Client: The target is a peptidyl-prolyl cis-trans isomerase from Solitalea, possibly a single domain of it. Its site combines aromatic and aliphatic side chains, charged residues and exposed backbone, and the design is a 68-residue minibinder.

Target sequence: MKNLLLFSFLALVLVTSCKKDNYDPLAQQREEERKFNEQLAKDTVIISNFLKQNELPYQRSKEGVYYKIVEPGVGSIVYNATTKIQVKFRALLLDGTVIDESAKDTPVTYTLGDLIAGFQIGVPLIQPGGKVILYIPSGYVFGTRAIVDNSGKQIAPPNSNFIFELELVQAI

Starting binder: MFSLAFRSYLMFNAAFRAYSREKGRAGPDDDVINKTDVIIFMFRAAALYRRERERERERERERERERE

Computed backbone of the complex, before any changes:
């Protein structure tokens, strides 16, 4: 009985010693990055399967954003973080649930460098008058956060991938 | 060191937490976004992040002035 308690106490000490190696501040960020990359890989499979199963044409950016240029637009804008854009949009889940959309008559003005990463990748694919459909992995949107309405009802689960239908009305 | 995509993810999270705290929504439900805020975060995430970084710099300057 004394030897069993001694072994249990020694095992606890060994576990504590191993945890000292886990106090590296960068280790927490490395683990968060691993989880981010793991989910991105899962989302890539989900999105590519959705596109293939529905026979939807697409291209893939190097960052992992899937897209279809519906209309390329006309112009030669050189985009940067300060570029002002006016857009019309519709945001959907992969199942077609509409989460939000712009009003028909009122394009909204944004600054390109203010957008989430998926849009900063997607908007420069077209010129004014252009239309693009973006299929964006969850980590480029809201990640593990669910979307709820004012009553607290969930309208999109954690790790939701998005379809973003975007029309670029103007760029300055 | 970290990819651009992951750094953007981190910046979004920081912006979200600061915005939620300002609106008095911070708490155990930090794992949700209200639908009324969806567009704000899609289209203004980096701007909200930069605004919070500037507020932190002002607080640091105020503390320095108080020490003089």
């Amino acid at each position: 009985m004394k030897n069993l308690l001694l072994f249990s106490f020694l095992a606890l000490v060994l576990v504590t010693s191993c945890k000292k190696d886990n106090y590296d501040p960068l280790a927490q960020q490395r683990e968060e990055e691993r989880k981010f990359n793991e989910q991105l890989a899962k989302d890539t499979v989900i999105i590519s399967n959705f596109l293939k199963q529905n026979e939807l044409p697409y291209q893939r950016s190097k960052e992992g954003v899937y897209y279809k240029i519906v209309e390329p637009g006309v112009g030669s804008i050189v985009y940067n973080a300060t570029t002002k854009i006016q857009v019309k949009f519709r945001a959907l889940l992969l199942d077609g649930t509409v989460i939000d959309e712009s009003a028909k008559d009122t394009p909204v003005t944004y600054t390109l460098g203010d957008l989430i990463a998926g849009f900063q990748i997607g908007v420069p694919l077209i010129q004014p008058g252009g239309k693009v459909i973006l299929y964006i992995p969850s980590g480029y949107v809201f990640g593990t956060r669910a979307i709820v309405d004012n009553s607290g009802k969930q309208i999109a689960p954690p790790n939701s991938n998005f379809i973003f239908e975007l029309e670029l009305v103007q760029a300055i | 060191m970290f990819s651009l995509a992951f750094r953007s993810y981190l910046m979004f999270n920081a912006a979200f937490r600061a915005y939620s705290r300002e609106k008095g929504r911070a708490g155990p439900d930090d794992d949700v976004i209200n639908k009324t805020d969806v567009i704000i975060f899609m289209f203004r995430a980096a701007a909200l992040y930069r605004r919070e970084r500037e507020r932190e710099r002002e607080r640091e300057r105020e503390r320095e002035r108080e020490r003089e």

Consultant: Every structure and outcome here is computed rather than measured, with each effect judged by comparing predicted interfaces.

Client: The first design substitutes M to V at position 42, in the binder's second helix. M42 touches the target's A91, F119 and F164 and makes a backbone hydrogen bond with its I116. Is this expected to keep, gain or lose binding?

Consultant: Likely to keep it. Valine retains the hydrogen bond and both phenylalanine contacts, trading packing against target A91 for I116, apparently an even exchange. The starting design remains the running best.

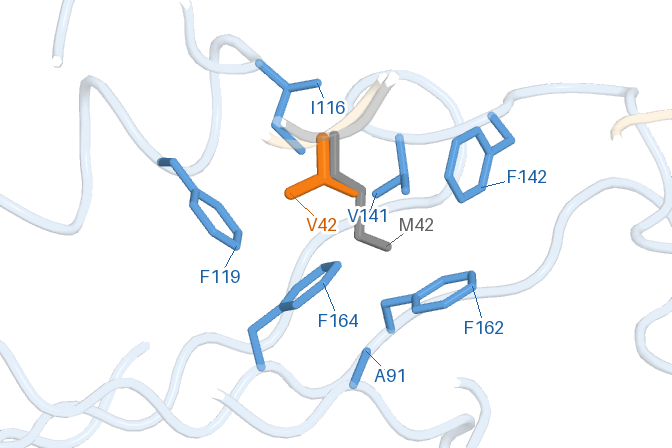
M to V at position 42, with the old side chain gray, the new one orange, and target residues including I116, F119 and F164 blue. In every panel, a dashed line is a polar contact in that particular model; only those that persist from model to model count as bonds in the text.

Client: Binder K35 lies against the target's I155 and shares a backbone hydrogen bond with its V148. Does K to R at position 35 give a stronger predicted binder?

Consultant: Yes, stronger in the prediction, and it becomes the running best. Arginine keeps both contacts and adds a hydrogen bond to the backbone of target I99. Its longer reach and extra donors probably explain the gain, despite binder N34 losing a hydrogen bond to target N150.

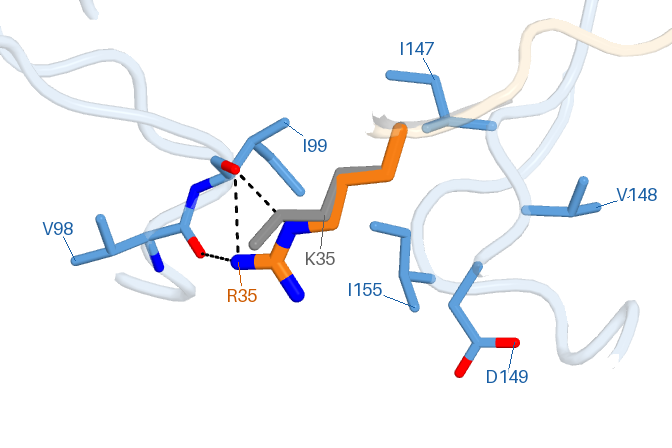
K to R at position 35, with target I99, V148 and I155.

Client: Binder F43 sits among the target's V87, F89, Y110, L115 and F119. With R35 carried forward, does F to W at position 43 help or hurt?

Consultant: It is predicted to hurt. Tryptophan touches the same residues, so the contacts alone do not explain the loss. Its larger ring may fit this hydrophobic pocket less comfortably.

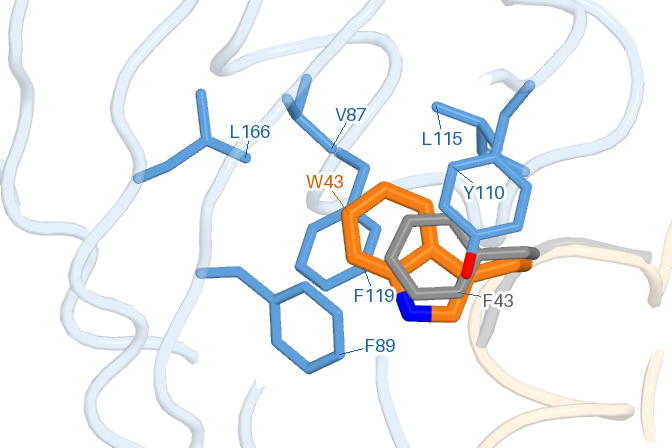
F to W at position 43, with target V87, F89, Y110, L115 and F119.

Client: In the binder's first helix, A5 rests on target F36 and Y140. What would you expect A to T at position 5 to do to binding?

Consultant: Probably nothing. Threonine keeps target Y140 and exchanges F36 for E63, suggesting room for a slightly larger, polar side chain. The substitution is not kept.

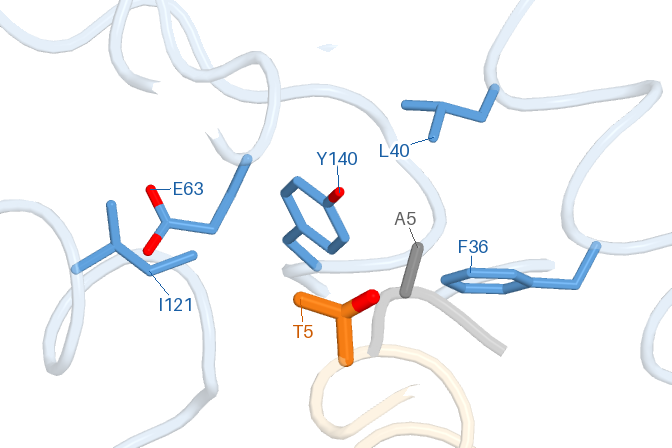
A to T at position 5, with target F36, E63 and Y140.

Client: Binder F16 lies against target R145. Should F to Y at position 16 keep, gain or lose binding?

Consultant: It is expected to lose binding. Tyrosine still meets R145, while elsewhere binder R50 loses a hydrogen bond to the backbone of target G113. Nothing local clearly explains the cost of the hydroxyl.

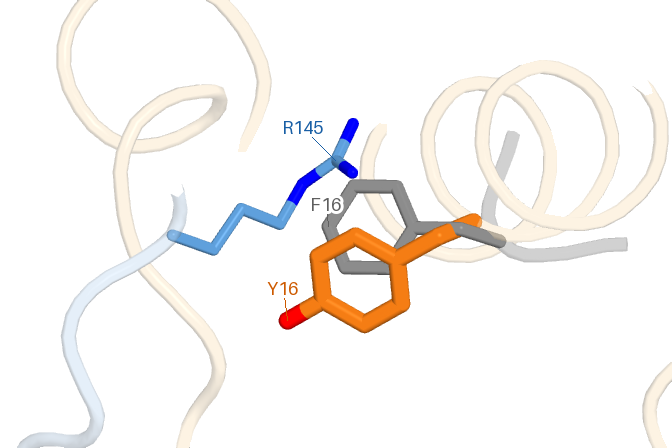
F to Y at position 16, with target R145.

Client: Binder A46 nestles against target D114, and their backbones hydrogen bond. Is A to G at position 46 predicted to bind more strongly than the running best?

Consultant: No, the prediction is equivalent, so alanine stays. Glycine gives up the packing but holds the backbone bond, which suggests that the methyl group contributes little.

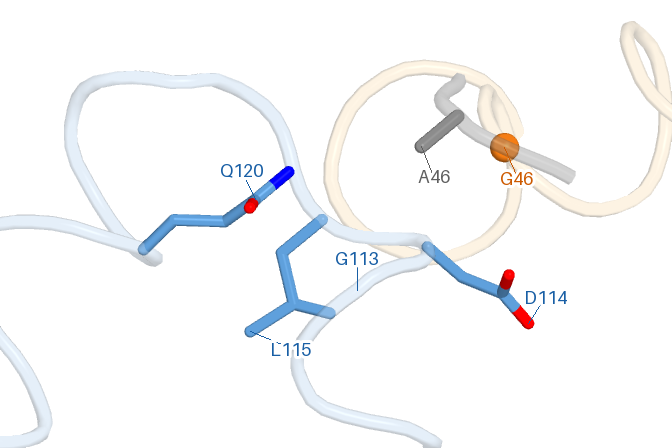
A to G at position 46, with target G113, D114 and L115.

Client: Does F to I at position 43 help or hurt? It replaces the ring that contacts target V87, F89, Y110, L115 and F119.

Consultant: It hurts predicted binding badly. Isoleucine reaches only Y110 and L115. It is hydrophobic, but probably too short to fill the pocket and meet the target's F89 and F119 rings.

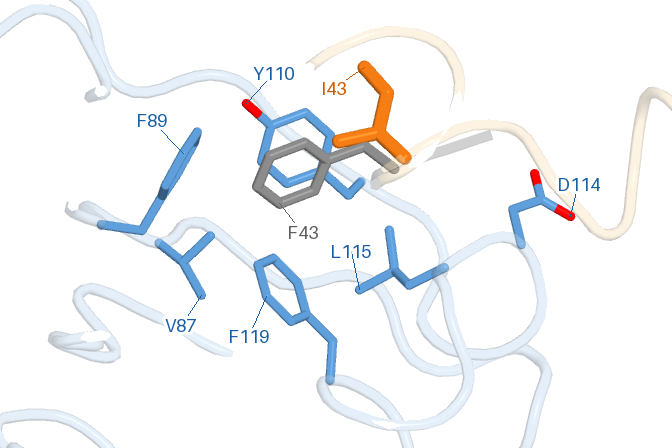
F to I at position 43, with target V87, F89, Y110, L115 and F119.

Client: In the running best, M42 touches target F89, F119, F142 and F164 and bonds to the I116 backbone. What do you expect from M to L at position 42?

Consultant: Stronger predicted binding, making R35 with L42 the running best. Leucine preserves those contacts and also packs against target I116. Valine reaches I116 too without a gain, so leucine's combination of length and branching probably fills this space better.

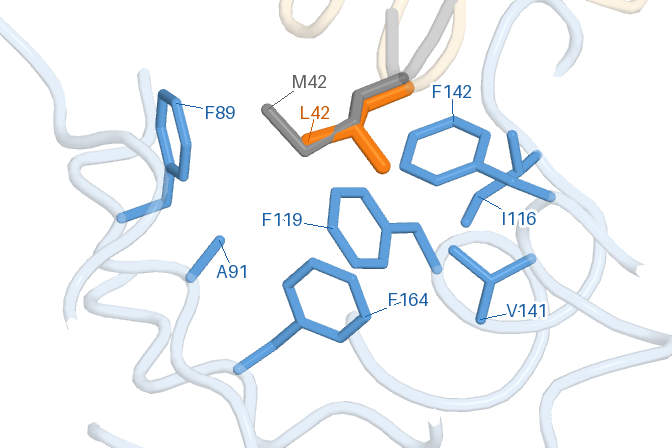
M to L at position 42, with target F89, I116, F119, F142 and F164.

Client: Binder S8 touches target Y140. Is S to L at position 8 expected to keep, gain or lose binding?

Consultant: Likely to lose it. Leucine contacts target A117 instead of Y140. The bulkier side chain may not fit where serine sits beside the tyrosine.

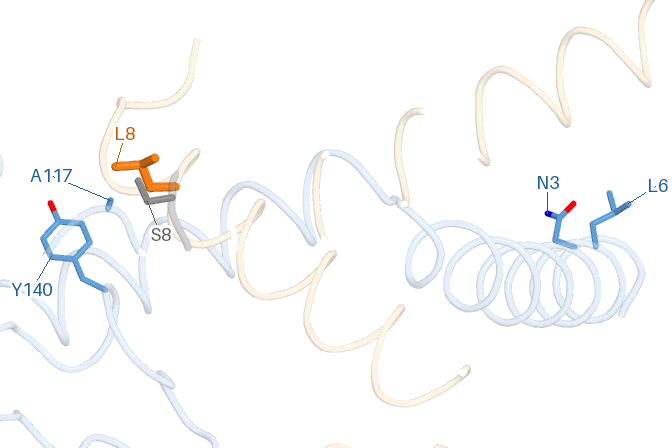
S to L at position 8, with target A117 and Y140.

Client: A to R at position 46 replaces the alanine that touches target D114 and bonds to its backbone. Is that a stronger predicted binder?

Consultant: No, it is modelled as weaker. Arginine keeps those contacts and reaches target G113, but forms no salt bridge with D114. Binder R50 loses its bond to G113, though that also happens harmlessly with glycine here, so bulk or charge is the likelier problem.

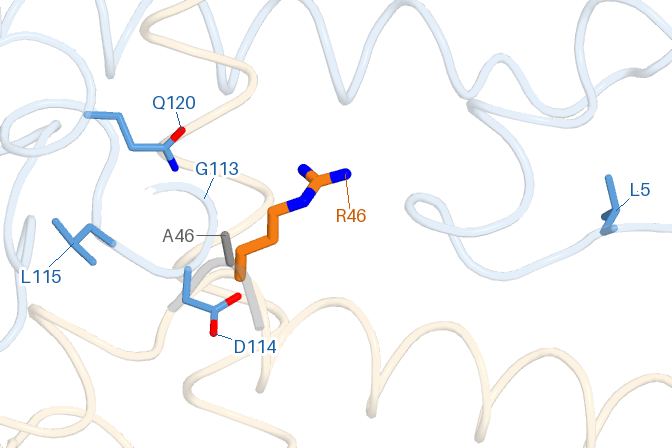
A to R at position 46, with target G113, D114 and L115.

Client: Take F to W at position 43 together with A to R at position 46. The old residues occupy the pocket around target F89 and rest on target D114, respectively. Does the pair help or hurt?

Consultant: It hurts greatly in the prediction. Tryptophan additionally reaches target L166 and arginine stays on D114, but binder L42 loses target F89 and binder I39 loses target D100. Each substitution is unfavorable alone, and their costs seem to accumulate.

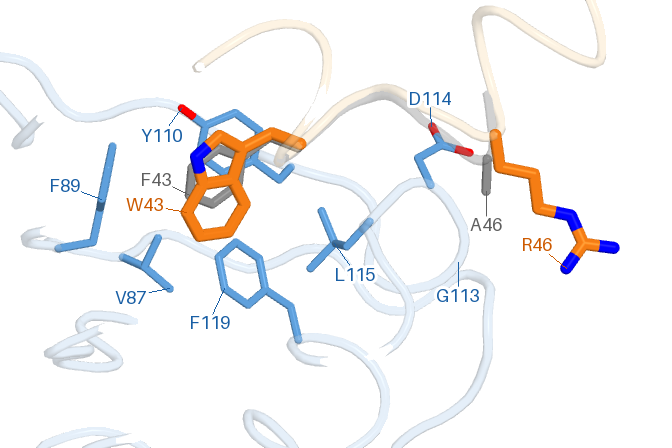
F to W at position 43 and A to R at position 46, with target F89, Y110, D114 and F119.

Client: Binder R7 makes no lasting contact with the target. What should R to E at position 7 do to predicted binding, if anything?

Consultant: Probably nothing. Glutamate finds no stable partner either, which may be why reversing the charge is tolerated. The running best stands.

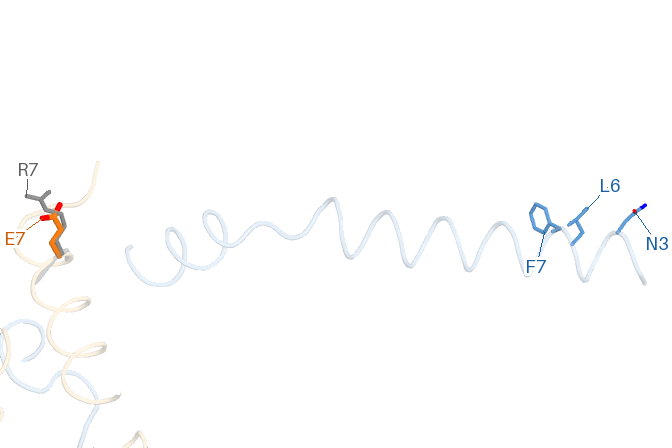
R to E at position 7, with target N3, L6 and F7.

Client: Binder F2, in the opening loop, leans on target Q29 and E33. Would you expect F to L at position 2 to keep, gain or lose binding?

Consultant: Likely to keep it. Leucine only grazes those residues, so the ring's packing on this polar patch seems dispensable. With no gain, F2 stays.

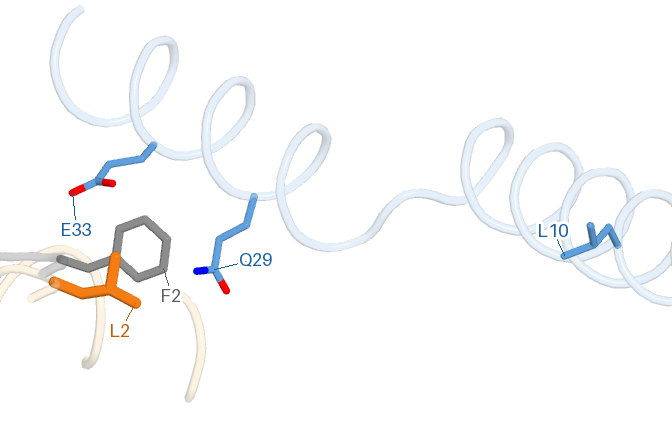
F to L at position 2, with target Q29 and E33.

Client: Another design pairs T to S at position 36 with F to W at position 43. T36 brushes target N150, and F43 fills the pocket around target F89. Is this predicted to be stronger than the running best?

Consultant: No, weaker. Serine has no consistent contact, tryptophan keeps the pocket partners, and binder L42 again loses target F89. Tryptophan is the likely cause given its earlier result, but the serine's effect is not isolated.

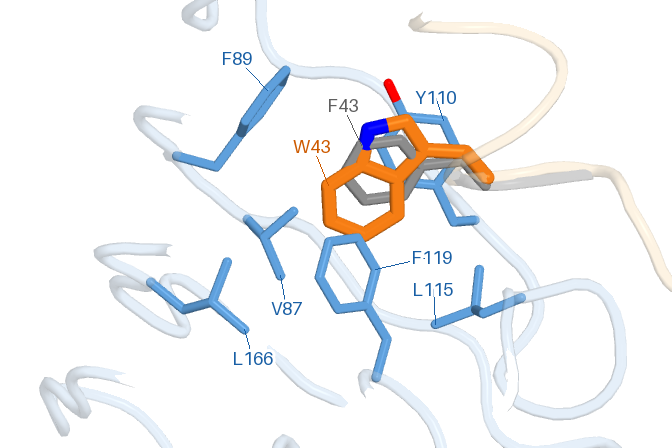
F to W at position 43, with target F89, Y110, L115 and F119.

Client: Does A to T at position 5 with I to M at position 33 help or hurt? Binder A5 touches target F36 and Y140. Binder I33, in a strand, touches target F142 and R145 and pairs with the backbone of A146 and V148.

Consultant: Neither, by prediction, so the pair is dropped. Threonine again meets target E63 and Y140, and methionine retains all of isoleucine's contacts. Backbone pairing may matter more here than exact side-chain shape.

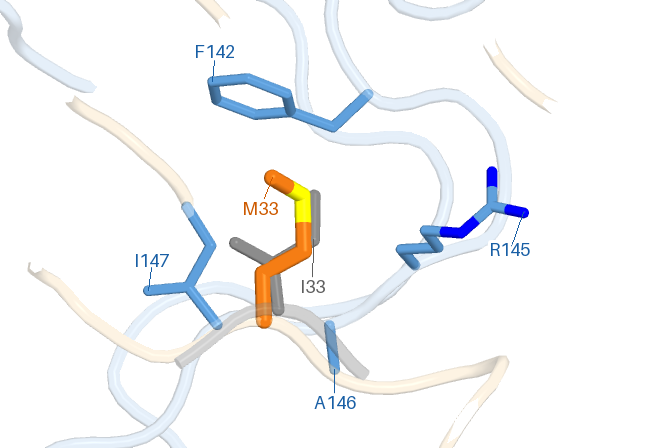
I to M at position 33, with target F142, R145 and A146.

Client: What would you expect of R to I at position 7 with I to L at position 39? Binder R7 has no regular partner, while I39 touches target F89 and D100.

Consultant: Probably no change in predicted binding, and neither is kept. Position 7 stays unengaged, and leucine holds F89 but loses D100. The hydrophobic contact may be sufficient.

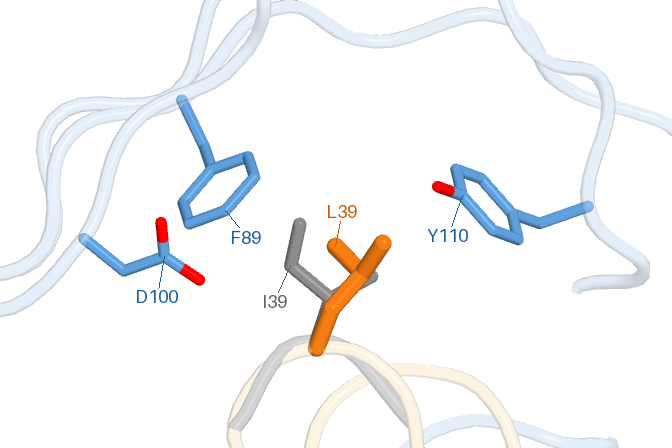
I to L at position 39, with target F89, D100 and Y110.

Client: Neither A14 nor R53 of the binder consistently touches the target. Is A to V at position 14 with R to L at position 53 expected to keep, gain or lose binding?

Consultant: Likely to gain it, and both enter the running best. Neither new residue settles against the target. The backbone of binder D30 gains a hydrogen bond to target R145, but that also appears in the previous design without benefit. The contacts leave the gain unexplained, and neither substitution can be credited alone.

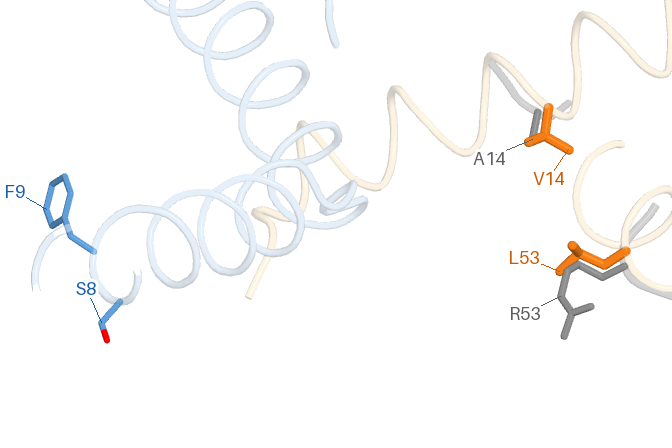
A to V at position 14 and R to L at position 53, with target S8 and F9.

Client: Binder R44 just brushes target D114. Does R to K at position 44 give a stronger predicted binder?

Consultant: No, an equivalent one, so arginine stays. Lysine lightly touches target Y110 and D114, and keeping the charge at such a marginal contact probably changes little.

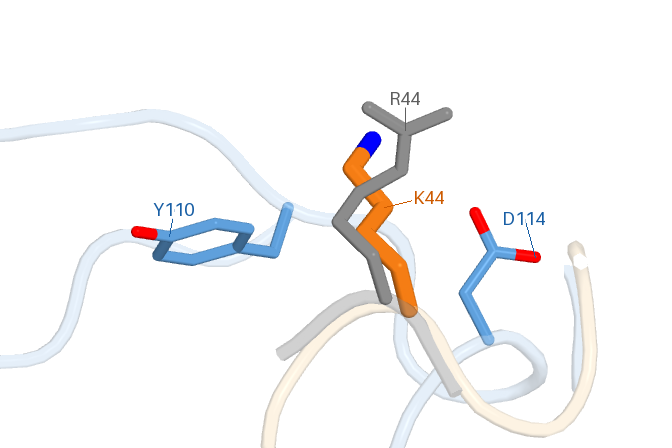
R to K at position 44, with target Y110 and D114.

Client: Which design is best overall?

Consultant: The one carrying A to V at position 14, K to R at position 35, M to L at position 42 and R to L at position 53. It is predicted to be far better than the start, with a confidently modelled interface.

Its sequence: MFSLAFRSYLMFNVAFRAYSREKGRAGPDDDVINRTDVIIFLFRAAALYRRELERERERERERERERE

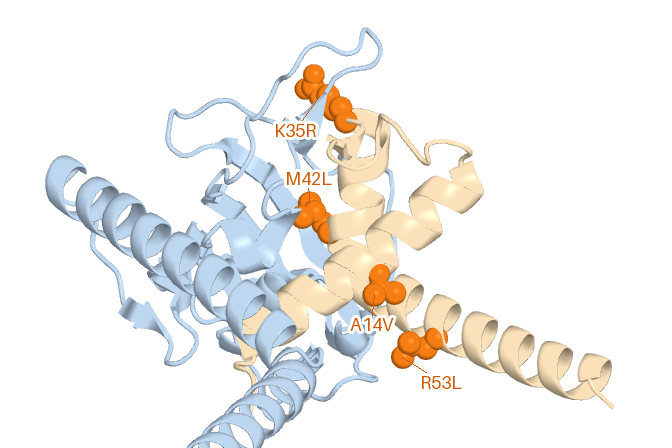
The whole final complex, with the target pale blue, the binder pale orange and side chains that differ from the start as orange spheres.

Client: What does this target want from a binder?

Consultant: The predictions favor a closely fitted hydrophobic center: leucine at binder position 42 and phenylalanine at 43, against the target surface around F89 and F119. They also favor arginine at 35, reaching the backbone of target I99. Around that center, binder residues 31 to 35 pair with the backbone of target A146 and V148, binder R50 forms a salt bridge with target D114, and the first helix covers target F36, Y140, F142 and R145.

On the binder, the predictions prefer small residues at 8 and 46, phenylalanine at 16 and, for unclear reasons, V14 together with L53. Positions 2, 5, 7, 33, 39 and 44 tolerate the substitutions tried. The predictions argue against leucine at 8, tyrosine at 16, arginine at 46 and tryptophan at 43, and most strongly against combining those last two or shrinking position 43 to isoleucine.